A binder for this bacterial addiction module antidote protein must cover a helical surface on which tyrosines, leucines and alanines lie beside acidic side chains. The chemical problem is to bury the nonpolar groups without stranding the charged ones away from water.

The target sequence is: MKTRRAYQPDLIESLRDSGEAEEYLNAALEENDPELFLLALRNVAEAQGGIAQLAEKAKLNRESLYRMLSDRGNPEFRSLDALLHALGFRLAVTVNR

The starting design, a minibinder of 71 residues, is: MSKKARLGLIIDKVKVMKNKMSGSDDIEMSFKYEDGILEITLKRGKMTRTLFEEVESEEDAEEVIEAVKEL

All structures and binding changes described here are computed, and none is measured at the bench. Each round alters the running best, initially the starting design, and substitutions are always in the binder.

The first round puts threonine in place of Lys4 and tyrosine in place of Leu9, and computed binding goes down. Both positions lie in the binder's first helix. Thr4 still rests on the target's Asp10. Leu9 packs against the target's Tyr24, Ala27, Ala28 and Leu36, whereas tyrosine gives up Leu36 and hydrogen-bonds to Glu31 and the Ala27 backbone. The pair is set aside.

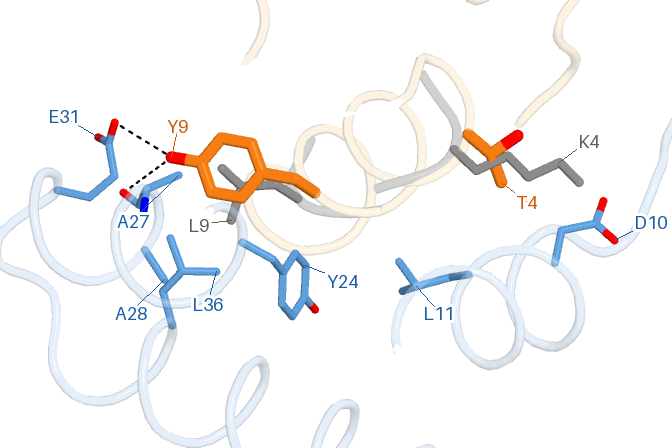
Thr4 and Tyr9 near the target's Asp10, Tyr24 and Glu31, with old side chains gray, new ones orange and target residues blue. Only one of the repeated predictions is pictured each time, with dashes for its possible hydrogen bonds; only those that persist from model to model count as bonds in the text.

Tyrosine in place of Leu9, now alone, is expected to reduce affinity. The ring keeps leucine's partners and adds the same hydrogen bonds, but the pose shifts and the binder's Met1 loses the target's Ala27. The ring may be too bulky to fit without displacing the binder.

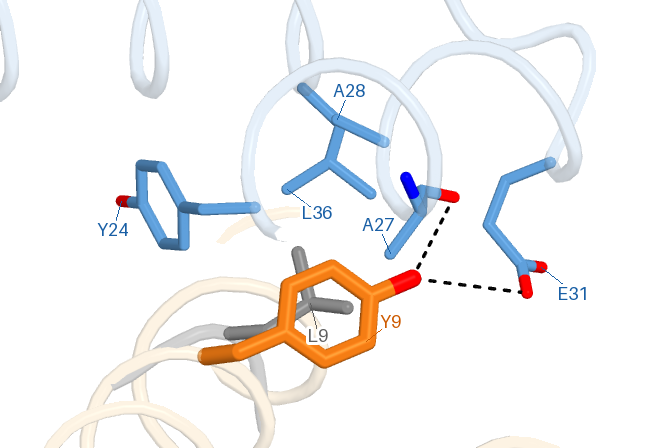
Tyrosine in place of Leu9, with the target's Tyr24, Ala27, Glu31 and Leu36.

With asparagine in place of Leu9, computed binding is essentially unchanged. Asparagine only grazes the target's Tyr24, Ala27 and Ala28, while elsewhere the binder's Glu66 gains a salt bridge to the target's Arg4, which may offset the lost packing. Leu9 stays.

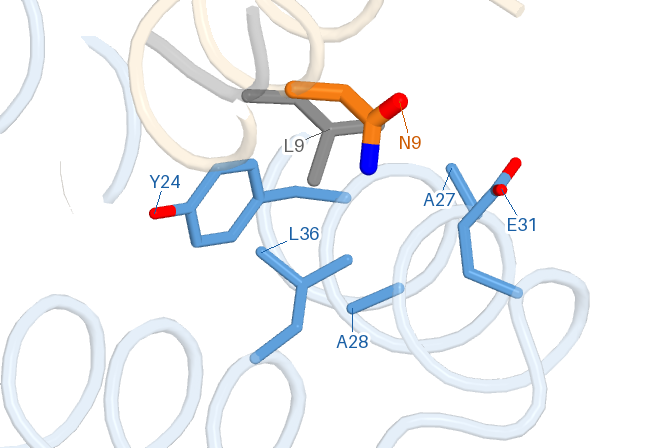
Asparagine in place of Leu9, with the target's Tyr24, Ala27 and Ala28.

Tyrosine in place of Asp12 and glycine in place of Lys20, both in the first helix, are together expected to reduce affinity. Asp12 hydrogen-bonds to the target's Tyr24 and Asn43 and touches Leu39, while Lys20 forms a salt bridge with the target's Asp33. The variant cannot be placed reliably on the target, and either substitution could be responsible.

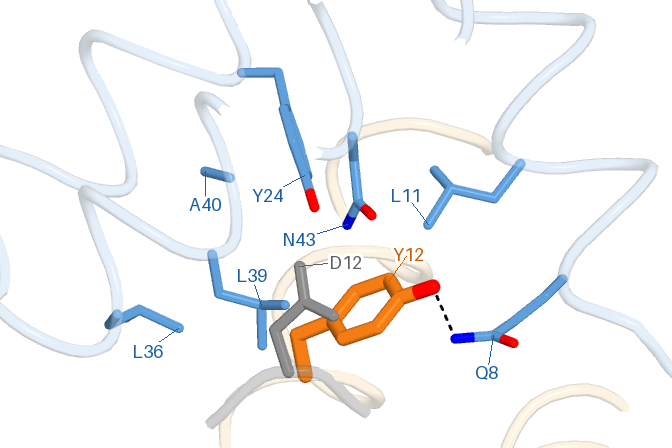
Tyrosine in place of Asp12, with the target's Tyr24, Leu39 and Asn43.

Serine in place of Lys15, in the same helix, leaves computed binding about level. Lysine's hydrogen bond to the target's Tyr7 disappears, and serine finds no lasting partner. That bond seems dispensable, although the binder's Lys4 and Leu7 now engage Tyr7 and may compensate. The running best is unchanged.

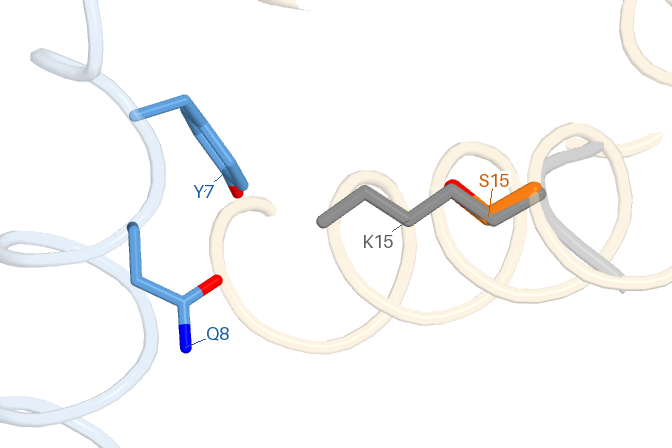
Serine in place of Lys15, with the target's Tyr7 and Gln8.

Computed binding goes down with glutamate in place of Asp12. The charge is the same and the side chain is just one methylene longer, yet no dependable pose emerges. Hydrogen bonding to the target's Tyr24 and Asn43 probably calls for aspartate's short reach, which would also disfavor the earlier tyrosine.

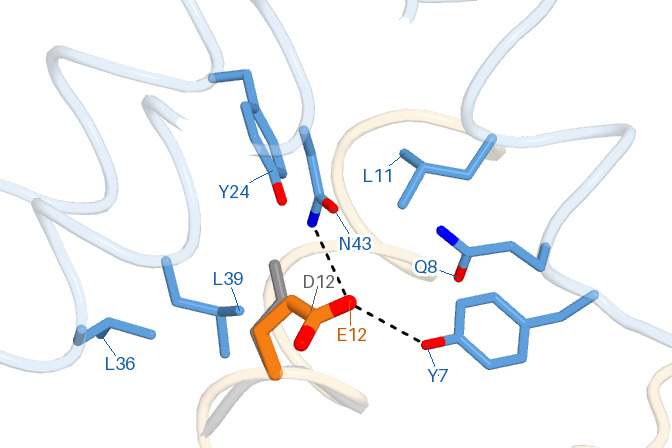
Glutamate in place of Asp12, with the target's Tyr24, Leu39 and Asn43.

Leucine in place of Lys15 is expected to enhance affinity. It trades the hydrogen bond to the target's Tyr7 for packing against Thr3. The binder's Lys4 and Leu7 engage Tyr7 just as they do in the serine variant, so leucine's own nonpolar bulk is the likelier advantage. Leu15 joins the running best.

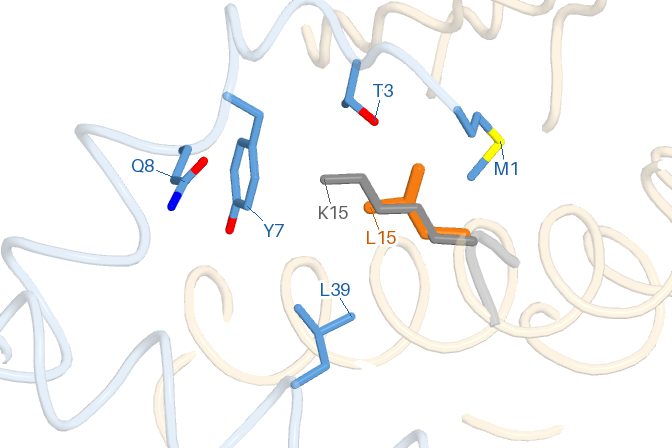
Leucine in place of Lys15, with the target's Thr3, Tyr7 and Leu39.

With valine in place of Ala5, near the start of the helix, computed binding goes up. Alanine only brushes the target, whereas valine packs against the target's Leu15, Glu20 and Tyr24. Its extra methyl groups plausibly fill space that alanine leaves open. Val5 is carried forward.

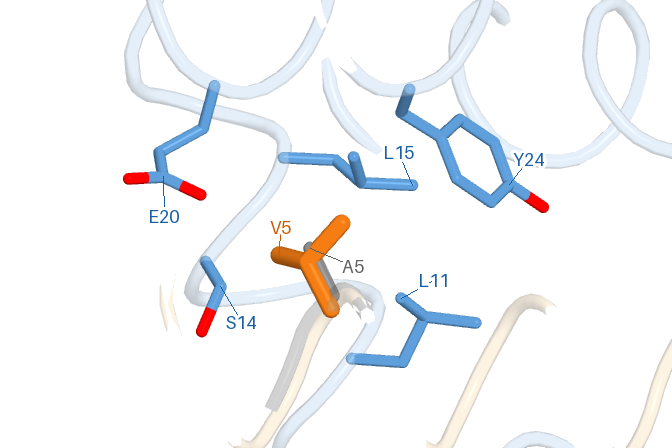
Valine in place of Ala5, with the target's Leu15, Glu20 and Tyr24.

Proline in place of Met29, in the binder's first strand, is expected to reduce affinity. The Met29 backbone hydrogen-bonds to that of the target's Arg4, which proline scarcely reaches. Proline lacks an amide hydrogen and restricts the backbone, and either property could disrupt this pairing.

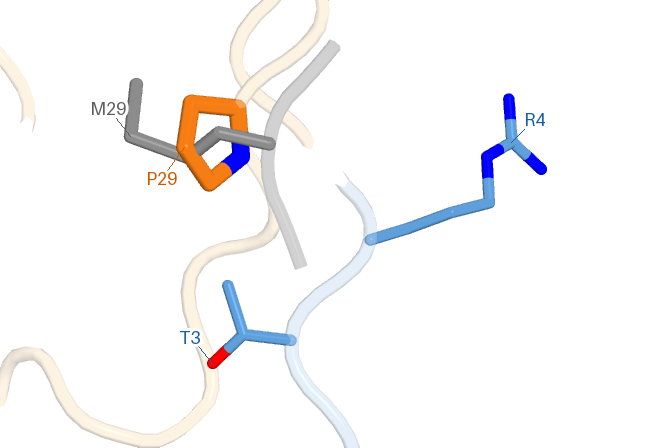
Proline in place of Met29, with the target's Thr3 and Arg4.

Computed binding goes down when the helix carries histidine in place of Lys13. Both residues pack against the target's Glu31 and Leu36, but only lysine forms a salt bridge with Glu31. Histidine is shorter and mostly uncharged at neutral pH, so the lost ion pair is a likely cause.

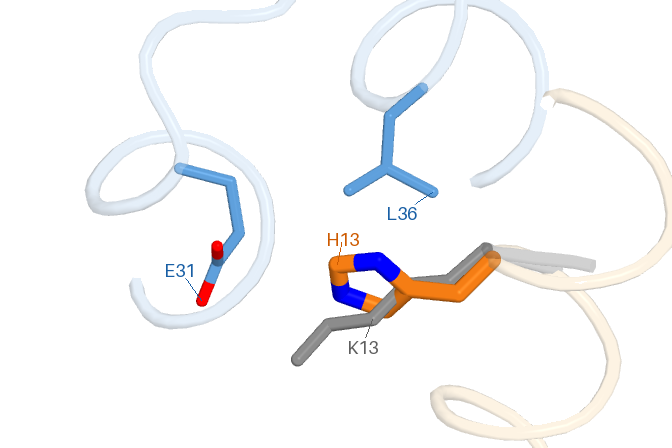
Histidine in place of Lys13, with the target's Glu31 and Leu36.

Glutamate in place of Lys4, combined with asparagine in place of Asp25, is expected to reduce affinity. Position 4 exchanges packing on the target's Asp10 for a backbone hydrogen bond to Tyr7, and position 25, in a loop, loses its backbone pairing with the target's Lys2. A negative charge near Asp10 may be unfavorable, but the two effects cannot be separated.

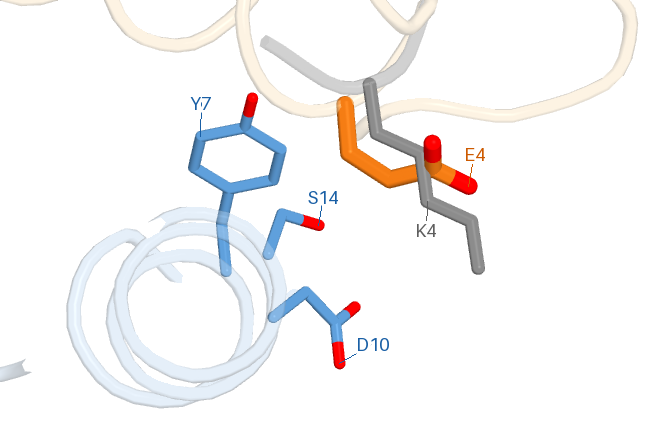
Glutamate in place of Lys4, with the target's Tyr7, Asp10 and Ser14.

Threonine in place of Asn19 and lysine in place of Arg49 are together expected to enhance affinity. In the helix, Asn19 touches the target's Met1 and hydrogen-bonds to Thr3 and Asp71, whereas threonine merely skims Asp71. Position 49, in the third strand, has no steady contact before or after. The pose shifts, bringing the binder's Ile11 and Asp12 onto the target's Tyr7 and parting Asp12 from Asn43. The gain may come from this reseating, though neither substitution can be credited alone. Both enter the running best.

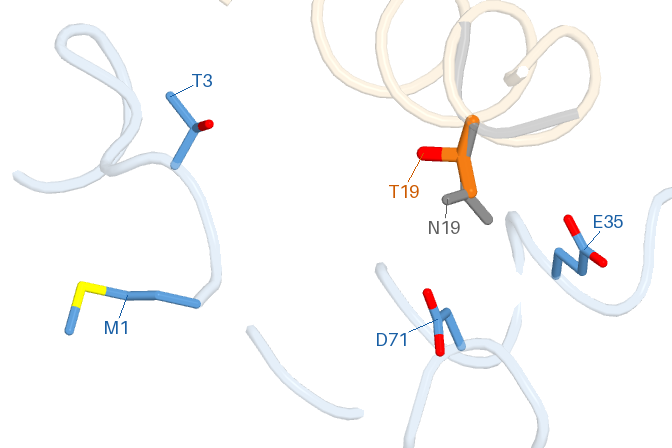
Threonine in place of Asn19, with the target's Met1, Thr3 and Asp71.

With arginine in place of Lys20, computed binding goes down sharply. Lysine pairs with the target's Asp33 and packs against Glu35, while arginine forms salt bridges with both. These apparently favorable contacts do not explain the result.

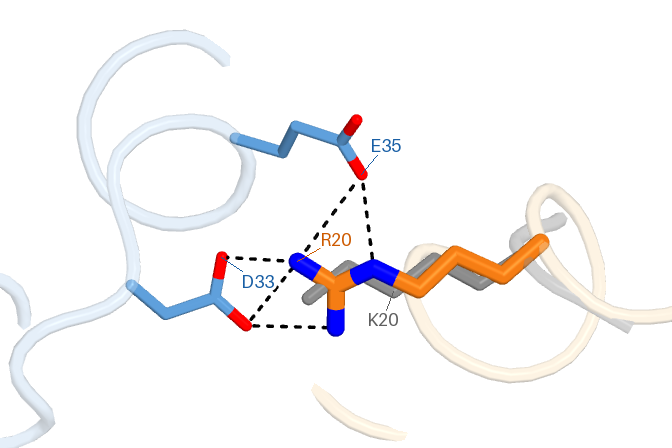
Arginine in place of Lys20, with the target's Asp33 and Glu35.

Histidine in place of Lys13, tried on the current running best, is expected to reduce affinity here too. Packing on the target's Glu31 and Leu36 survives and the salt bridge again vanishes. The same loss in a different background strengthens the case for a positive charge at this position.

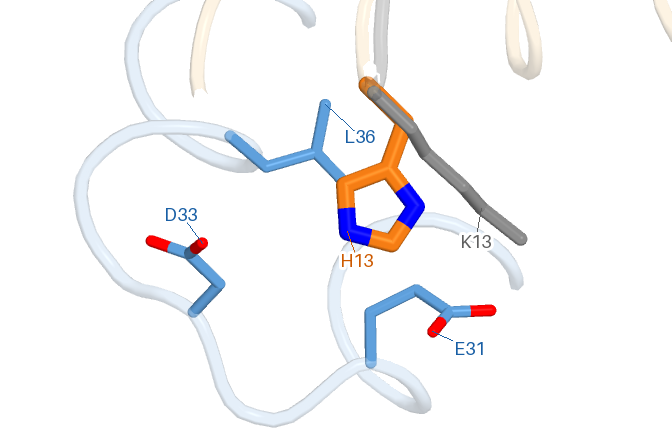
Histidine in place of Lys13, with the target's Glu31, Asp33 and Leu36.

Valine in place of Leu9 sends computed binding steeply down. Where leucine spans the target's Tyr24, Ala27, Ala28 and Leu36, valine yields no trustworthy pose. Lost packing alone is a doubtful explanation, since asparagine is tolerated in the starting design. Valine's branching at the beta carbon, beside the backbone, may suit this helical position poorly.

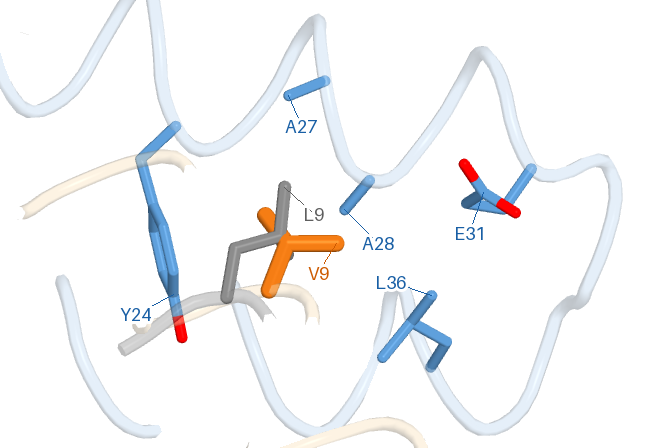
Valine in place of Leu9, with the target's Tyr24, Ala27, Ala28 and Leu36.

Aspartate in place of Leu9 is expected to reduce affinity greatly. Again the complex cannot be modelled with confidence. Aspartate resembles asparagine in shape, so charge is the probable difficulty: a carboxylate would face a nonpolar patch close to the target's Glu31.

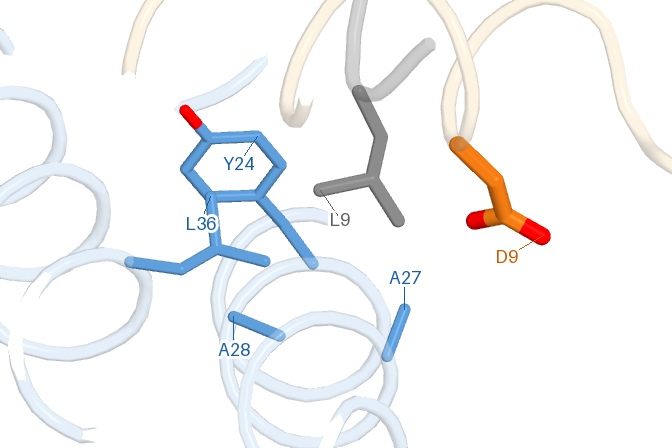
Aspartate in place of Leu9, with the target's Tyr24, Ala27, Ala28 and Leu36.

Tyrosine in place of Met1, in the binder's N-terminal loop, brings computed binding down. Methionine lies across the target's Glu23, Tyr24 and Ala27 and makes a backbone hydrogen bond to Glu23. Tyrosine retains only the packing on Glu23, perhaps because a rigid ring cannot follow the surface as a flexible chain does.

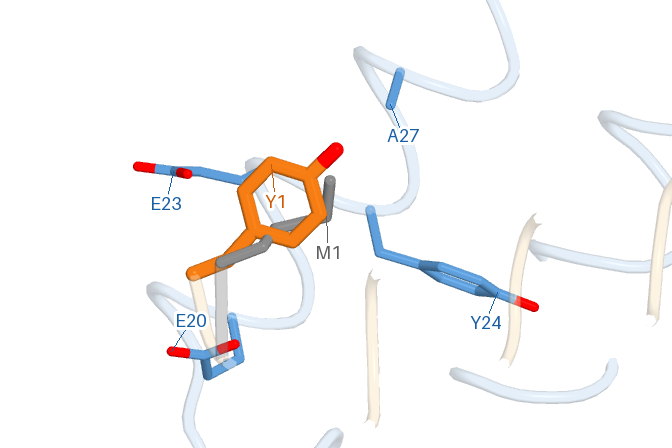
Tyrosine in place of Met1, with the target's Glu23, Tyr24 and Ala27.

Isoleucine in place of both Lys4 and Leu9 is expected to reduce affinity markedly. Lys4 hardly meets the target in the running best, whereas Ile4 packs against the target's Tyr7, Asp10 and Leu11. Ile9 loses the target's Leu36, the pose shifts, and the binder's Met1 and Val5 each lose some packing. Isoleucine shares valine's beta branching, which casts suspicion on position 9, but neither substitution is tested alone.

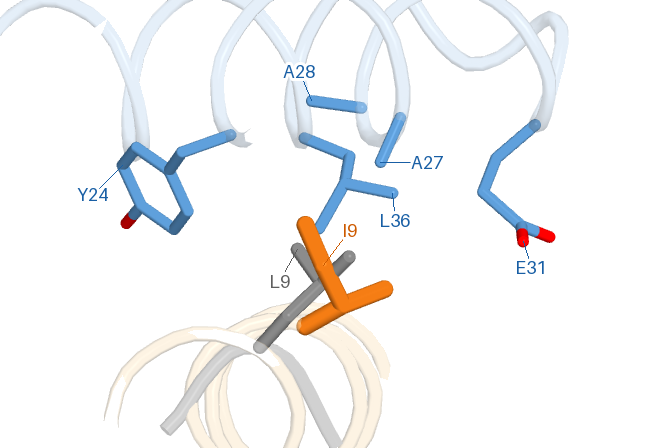
Isoleucine in place of Leu9, with the target's Tyr24, Ala27, Ala28 and Leu36.

The best design overall carries Val5, Leu15, Thr19 and Lys49. Its modelled interface is confident, and its computed binding is far above that of the start. Its sequence is: MSKKVRLGLIIDKVLVMKTKMSGSDDIEMSFKYEDGILEITLKRGKMTKTLFEEVESEEDAEEVIEAVKEL

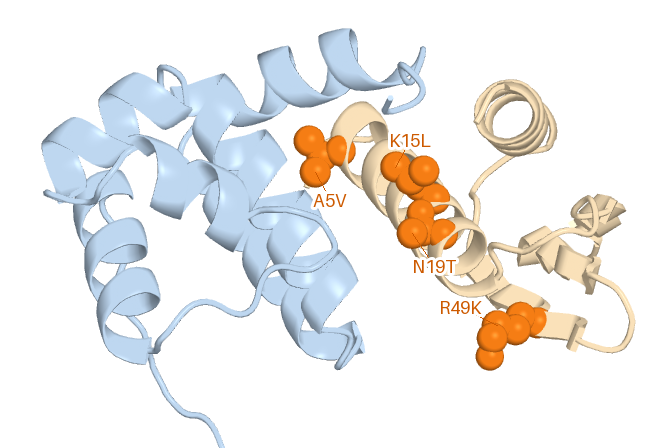
The final complex, with the target pale blue, the binder pale orange and the side chains that differ from the start as orange spheres.

For this target, the predictions favor a helix that lays well-fitted nonpolar side chains around the target's Tyr24: flexible methionine at binder position 1, valine at 5 and leucine at 9. Further along, leucine is preferred to lysine or serine at 15, and Ile11 and Val16 add packing. The favored polar contacts are a short aspartate at 12, hydrogen-bonded to the target's Tyr7 and Tyr24, and lysines at 13 and 20, paired with the target's Glu31 and Asp33. Thr19 and Lys49 are supported only as a pair.

The predictions disfavor tyrosine at 1 or 9, valine, aspartate and possibly isoleucine at 9, a longer side chain at 12, histidine at 13, arginine at 20 and proline at 29. Extra hydrogen bonds or salt bridges do not by themselves raise predicted affinity here, and the size and shape of the side chain appear to matter at least as much.